Researcher: The target is a MORN repeat protein from a Rhodospirillaceae bacterium.

Target sequence: MRNKIFAAFIMLVALSNTVYSESLSGKQVVMRDGITYSKLTNEPYDGAVINFFPNGQLDYKGSFKNGRKEGIWVGYYLDGQLRFKGRYKNGKRHGRWETKTKFGQKKRWQSGLFKNDIRVSD

Starting minibinder sequence: MERTVKAAVVDDNGKYLDYTATVKYDADKKSVKITLDGKTYEVDNANMDYDEFDNDLEIEVQLDENTTVIVDIPKDGKLLNELRIHKKQ

Predicted complex (target, then binder):
């Protein structure tokens, strides 16, 4: 019984990895002292993360490099409206960011052009 | 622990109003008291969570049938606390 459950879990993970190559879910990572680790390896995570709400709607997706957020990150509200979209570099916001409330209202101070987590303009 | 902050008030069109709100809250108890334009609203068990992507505490309160506010309290103290009004169409 345990082996059948384990095999099914591996097959489900393999199917997910086939679609999103080397992706983990949000439940398979953990942040400790600002570094995100894979629960599978206990090492700082290099790879994609994708998380879904229980209703199947995309919650968020992005990537990590050496346990720090890297590249394009995007997240959504439960109803599919955009929550945030932007780029991280070495765990810090870098580039154009768009952040909204669940009602589509622009969150001005969390939107605009960022360098090293610092908002430099609209 | 209870905290009290002032928040700039932003209307549904993104315009800053000429008064501030006072927000008294306890993130552990999920309780909040908002004083907005001379009126006070008190809610137990509010929708209140830390948003790891925005690095702020987000508090959602329905003030009446047609009005909801979203309060954002950034962890970065250099960023402005804001209360955004949403009016039902």
């Amino acid at each position: 019984m345990r082996n059948k459950i384990f095999a099914a879990f591996i097959m489900l993970v393999a199917l997910s990895n086939t679609v999103y190559s080397e992706s983990l879910s949000g439940k398979q990572v953990v942040m400790r002292d600002g570094i995100t680790y894979s629960k599978l390896t206990n090492e700082p995570y290099d790879g994609a993360v994708i998380n879904f709400f229980p209703n199947g709607q995309l919650d968020y997706k992005g990537s990590f490099k050496n346990g720090r957020k890297e590249g394009i990150w995007v997240g959504y509200y439960l109803d599919g409206q955009l929550r945030f979209k932007g780029r991280y570099k070495n765990g810090k916001r870098h580039g154009r960011w768009e952040t909204k409330t669940k009602f589509g209202q622009k969150k001005r101070w969390q939107s605009g052009l960022f360098k090293n987590d610092i908002r430099v303009s609209d | 622990m209870e905290r009290t902050v002032k928040a700039a008030v932003v209307d549904d069109n993104g315009k800053y109003l000429d008064y501030t709100a006072t927000v008294k809250y306890d993130a552990d108890k999920k309780s909040v008291k908002i004083t907005l334009d001379g009126k006070t609203y008190e809610v137990d068990n509010a929708n209140m969570d830390y948003d790891e992507f925005d690095n702020d505490l987000e508090i959602e309160v329905q003030l009446d049938e047609n009005t909801t506010v979203i309060v954002d309290i950034p962890k970065d103290g250099k960023l402005l606390n804001e209360l955004r009004i949403h009016k039902k169409q």

Modeller: Every structure and binding outcome here is a prediction from a modelled interface, not a measurement.

Researcher: Say whether swapping E52D and E60K into the binder raises predicted binding.

Modeller: It doesn't; it lowers it sharply. Binder E60, on strand 6, lies against target K102 and forms a salt bridge with it, while loop residue E52 has no lasting partner. The mutant cannot be placed on the target reliably, so its contacts are unknown. A lysine facing a lysine is the likely problem, though the two swaps aren't separated. The starting design stays as the parent.

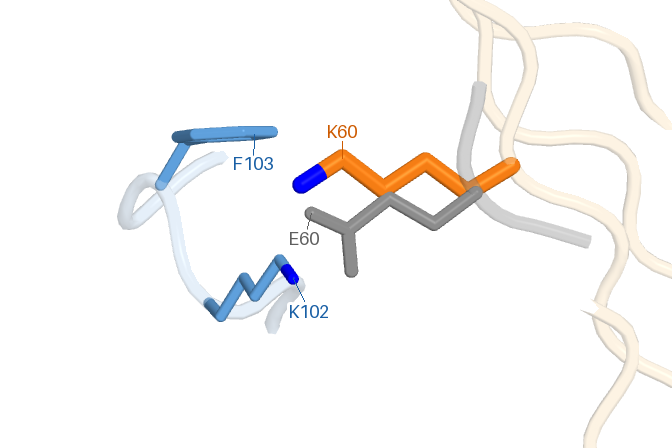
Binder swap E60K beside target K102 and F103, with the old side chain gray, the new one orange and target residues blue. These views use one predicted model apiece and draw its polar contacts as dashes; the discussion ignores those that don't recur across predictions.

Researcher: What's the binding outcome of D54T?

Modeller: A large predicted improvement, and this mutant becomes the parent. In the binder's loop, D54 pairs with target K107 and touches Q110. Threonine gives up the salt bridge, but rests against target T99 and Q110 and makes a backbone hydrogen bond to R93. Next door, binder F53 gains contact with target K69 and a backbone hydrogen bond to Y88. A neutral, branched side chain seems to seat the whole loop better.

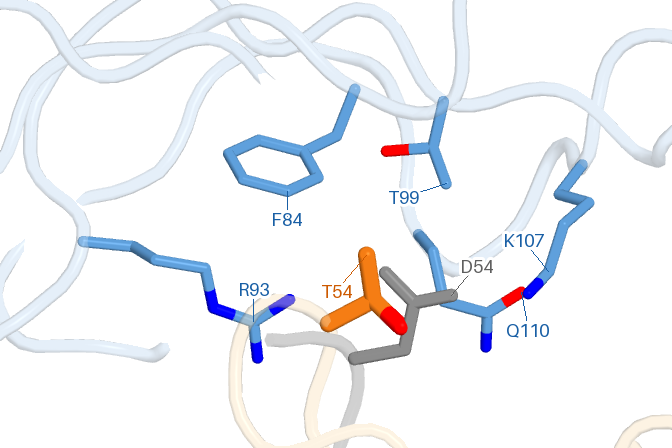
Binder swap D54T among target F84, R93, T99, K107 and Q110.

Researcher: Tell me if T54D with N55Y compromises binding.

Modeller: Yes, predicted binding is badly compromised. Binder D54 returns to target K107, the bond to R93 goes, and binder F53 loses target K69 and Y88. On strand 6, Y55 leans on target R93, which asparagine only grazes. That extra contact apparently cannot make up for undoing the threonine's arrangement.

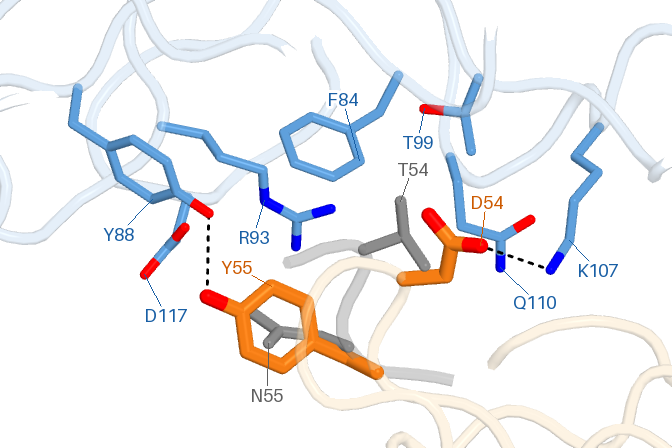
Binder swaps T54D and N55Y near target Y88, R93, T99, K107 and Q110.

Researcher: Say whether Y16R with L79K raises binding.

Modeller: It doesn't; the prediction falls steeply. Both are binder loop positions. Y16 brushes target R108 and W109, whereas arginine finds no stable partner. L79 lies against target W109 and R119, and lysine keeps only W109. Binder D56 also loses its salt bridge to target K107. Two added positive charges probably suit this basic stretch poorly.

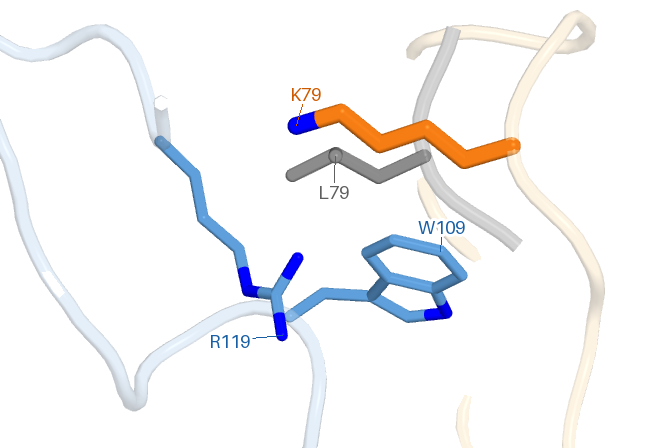
Binder swap L79K beside target W109 and R119.

Researcher: What's the outcome of T68S with R84F?

Modeller: An improvement in predicted binding, and both swaps pass into the parent. On binder strand 8, R84 touches target Q105 and K107 and hydrogen bonds to the K106 backbone. Phenylalanine loses that bond but spreads across target T101, Q105, K106 and K107. On strand 7, the smaller S68 nearly lets go of target F103. The ring plausibly helps by covering the lysines' hydrocarbon stems without bringing a positive charge, but this pair doesn't isolate it.

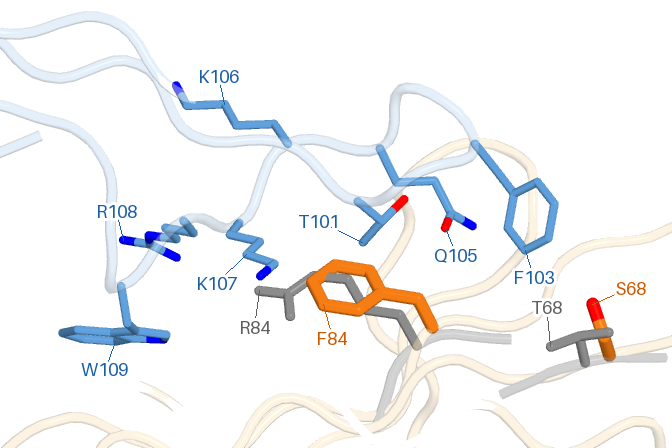
Binder swaps R84F and T68S with target T101, F103, Q105, K106 and K107.

Researcher: Tell me if S68A with E82Y compromises binding.

Modeller: Yes, severely, in the model. Binder E82, on strand 8, hydrogen bonds to the backbone of target R108 and rests on W109. Tyrosine holds neither, and binder L80 loses W109 too. A68 gives up serine's faint contact with target F103. I suspect the bulky ring cannot stand in for a carboxylate at the target's backbone, although either swap could contribute.

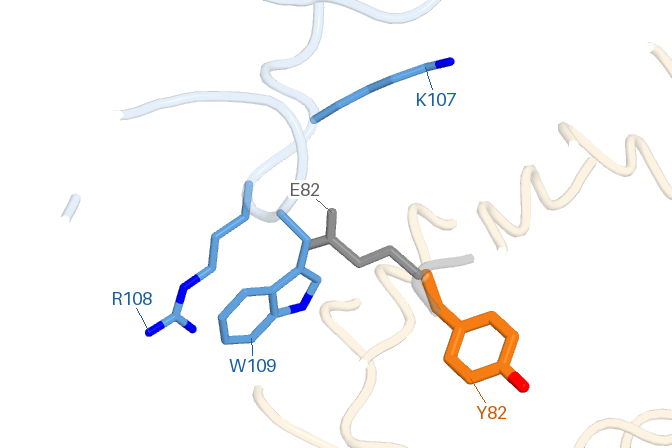
Binder swap E82Y near target K107, R108 and W109.

Researcher: Say whether F53A raises binding.

Modeller: It doesn't; predicted binding drops a long way. Binder F53 nestles against target Y60, K69, W73 and F84, a largely aromatic patch. Alanine still touches the target's W73 and F84 and makes backbone hydrogen bonds to K69 and Y88, but no longer reaches Y60. As a lone swap, this argues that the ring's broad surface matters and that extra backbone bonding cannot replace it.

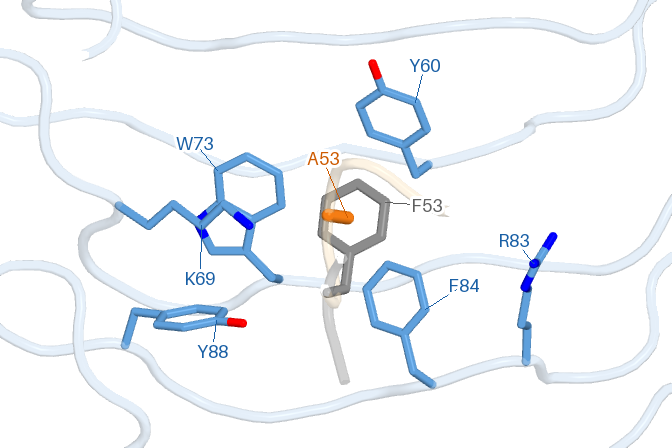
Binder swap F53A among target Y60, K69, W73, R83, F84 and Y88.

Researcher: What's the binding outcome of D49R, S68T and L80N together?

Modeller: A predicted improvement, so the parent takes all three. Binder T68 regains its contact with target F103. Loop residue N80 lies against target W109 as leucine does, and binder L79 returns to that ring. On strand 5, D49 has no regular partner, while R49 sits near target R83, a pairing of like charges that doesn't explain a gain. Better packing at the two rings may, but no single swap can take the credit.

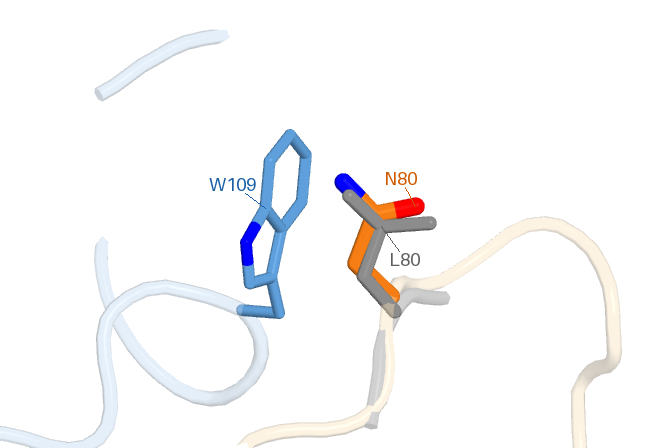
Binder swap L80N beside target W109.

Researcher: Tell me if L79R with E82P compromises binding.

Modeller: Yes, modelled binding is weaker. Binder L79 packs against target W109 and R119, whereas arginine only skims W109 and Q110. P82 loses the glutamate's hold on target R108 and W109, and proline generally fits strands poorly. Further off, binder F53 and T54 lose their backbone hydrogen bonds to the target, suggesting that the disturbance spreads.

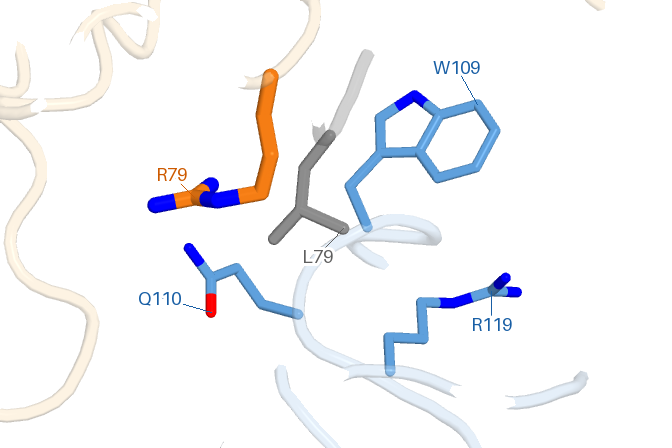
Binder swap L79R near target W109, Q110 and R119.

Researcher: Say whether D56S raises binding.

Modeller: It doesn't; predicted binding is flat, and the parent keeps D56. This strand 6 aspartate forms a salt bridge with target K107 and touches Q110, while serine just reaches Q110. Binder E58 and D72 also pair with that lysine, which may make this bridge dispensable.

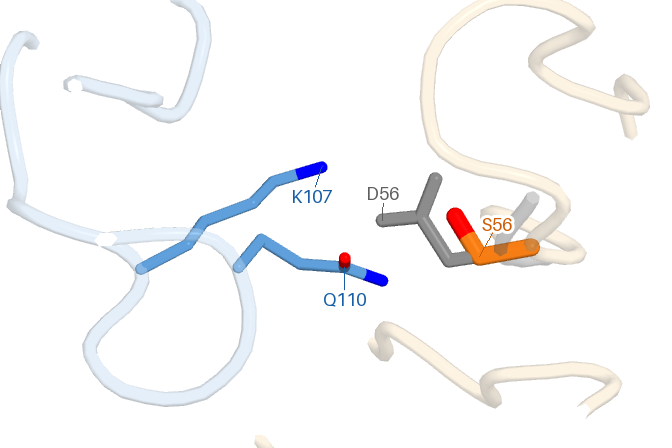
Binder swap D56S beside target K107 and Q110.

Researcher: What's the outcome of R49L, I85Y and H86R?

Modeller: A reduction in predicted binding. Binder L49 removes the like charge near target R83 but makes no lasting contact. On strand 8, Y85 loses isoleucine's backbone hydrogen bond to target Q105. R86 stays against target F103, as histidine does, and adds a hydrogen bond to its backbone. The lost Q105 bond may outweigh these apparent benefits, but the three effects are entangled.

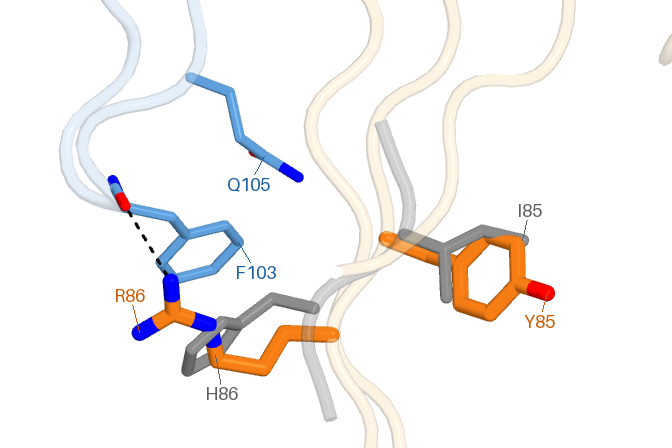
Binder swaps H86R and I85Y with target F103 and Q105.

Researcher: Tell me if Y50R compromises binding.

Modeller: Yes, binding is predicted to suffer. Neither side chain at this strand 5 position holds on to the target, so direct contacts don't explain it. The effect may be indirect: binder T54 loses target R93 and W97, and binder D56 loses its bridge to target K107.

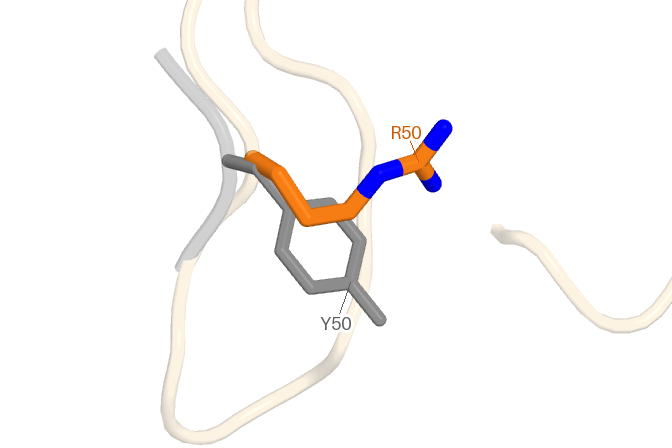
Binder swap Y50R, with no target residue close enough to be drawn.

Researcher: Say whether S31P with F84L raises binding.

Modeller: It doesn't; it lowers predicted binding greatly. Binder L84 keeps target T101 and Q105 but misses K106 and K107, which phenylalanine covers. That fits a need for a broad side chain here. Binder position 31 has no persistent target contact either way, but proline could disturb strand 3, so leucine may not bear the whole cost.

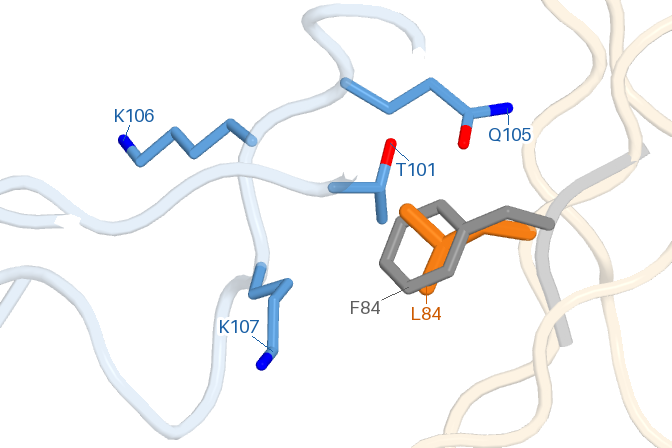
Binder swap F84L beside target T101, Q105, K106 and K107.

Researcher: What's the binding outcome of Y16L with E58L?

Modeller: A large predicted reduction. Binder E58, on strand 6, forms a salt bridge with target K107, which the uncharged leucine merely grazes. L16 loses tyrosine's light touch on target R108 and W109, and binder F53 and T54 lose their backbone bonds to target Y88 and R93. The missing charge is a plausible cause, yet both mutants that replace Y16 fare badly, so the tyrosine may matter too.

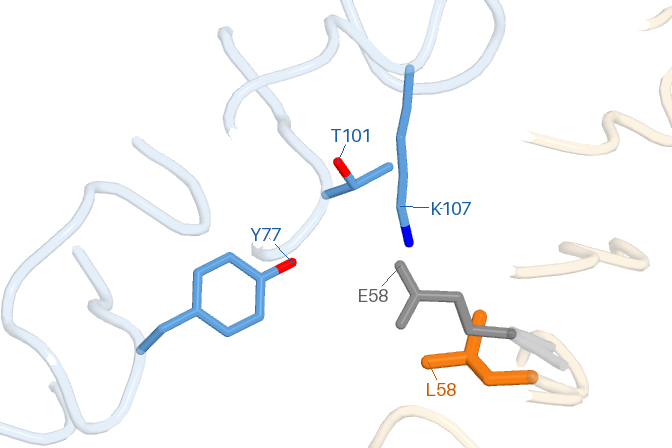
Binder swap E58L near target Y77, T101 and K107.

Researcher: Tell me if I85V compromises binding.

Modeller: No, predicted binding is intact, though no better, so I85 stays. Both residues hydrogen bond to target Q105 through the backbone. Valine branches like isoleucine and likewise favors strands, which probably keeps that bond in position.

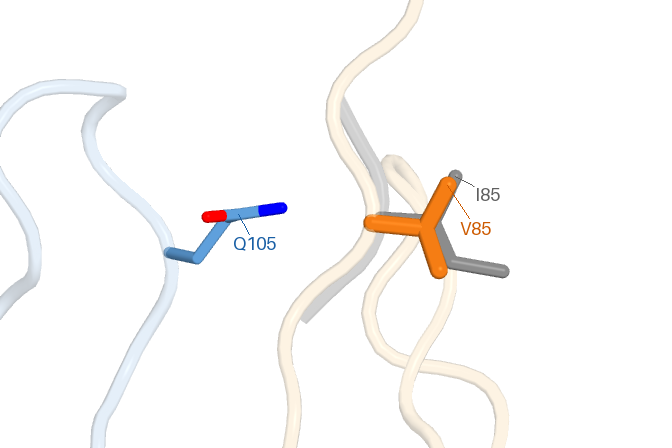
Binder swap I85V beside target Q105.

Researcher: Say whether T54D, T68S and N80P together raise binding.

Modeller: They don't; they lower it in the model. Binder D54 trades target R93 and W97 for K107 and Q110, and binder F53 loses its bond to target Y88. S68 slackens on target F103, while P80 retains contact with target W109. The swaps aren't separated here, but the result agrees with the earlier preference for threonine over aspartate at binder position 54.

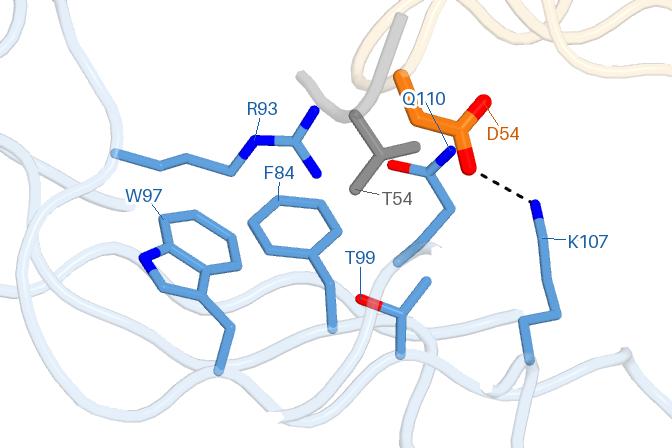
Binder swap T54D among target R93, W97, T99, K107 and Q110.

Researcher: What's the outcome of E58D?

Modeller: No meaningful shift in predicted binding, and the parent keeps E58. The shorter aspartate still forms the salt bridge with target K107, so charge appears to count for more than length here.

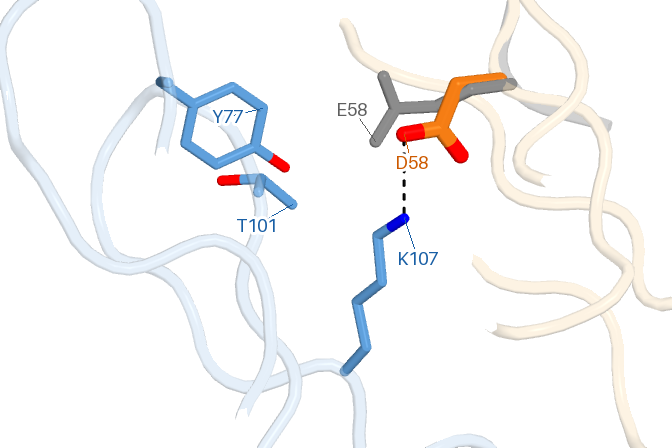
Binder swap E58D near target Y77, T101 and K107.

Researcher: Tell me if F53S with E58D compromises binding.

Modeller: Yes, predicted binding declines. Binder D58 again holds target K107, and since that swap is neutral alone, F53S is the likely cause. Serine keeps contact with target F84 and the backbone bond to Y88, but loses Y60, K69 and W73. Like alanine, it seems too small to cover the aromatic patch.

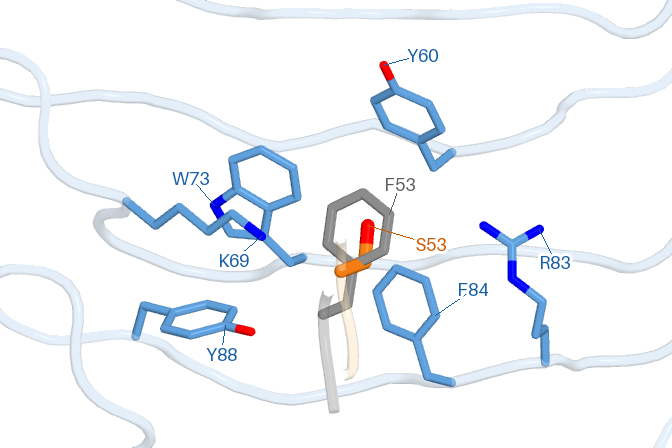
Binder swap F53S among target Y60, K69, W73, R83, F84 and Y88.

Researcher: Which design ranks best overall?

Modeller: The parent carrying D49R, D54T, L80N and R84F, with position 68 back at threonine. It is predicted to bind far better than the start, and its interface is modelled with confidence.

Its sequence: MERTVKAAVVDDNGKYLDYTATVKYDADKKSVKITLDGKTYEVDNANMRYDEFTNDLEIEVQLDENTTVIVDIPKDGKLNNELFIHKKQ

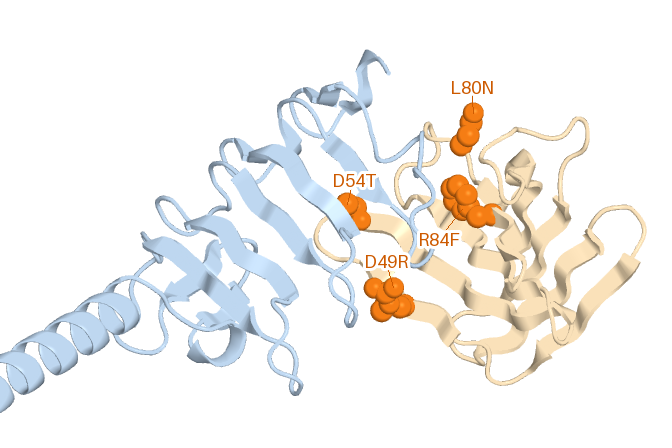
The whole final complex, with the target pale blue, the binder pale orange and the side chains that differ from the start as orange spheres.

Researcher: What does this target want from a binder?

Modeller: The predictions favor two aromatic anchors: binder F53 against target Y60, K69, W73 and F84, and binder F84 across target T101 and Q105 to K107. The first has support from a lone swap, the second only from paired ones. At binder position 54 they favor threonine over aspartate, even at the price of a salt bridge.

They also favor acids facing the target's lysines: binder E60 at K102, and either glutamate or aspartate at 58 for K107, while the acid at 56 can be spared. The best design also pairs binder D51 with target R83 and binder D72 with target K107, though neither is varied. Around target W109, the preferred binder residues are L79 and E82. Binder T68, I70 and H86 cover target F103, and isoleucine or valine at 85 preserves the backbone bond to target Q105.

The predictions argue against small residues at binder position 53, aspartate at 54 and arginine at 50. Less certainly, because those swaps come in combinations, they disfavor positive charges at 16, 60 and 79, leucine at 16, 58 or 84, tyrosine at 82 or 85, and proline within the strands.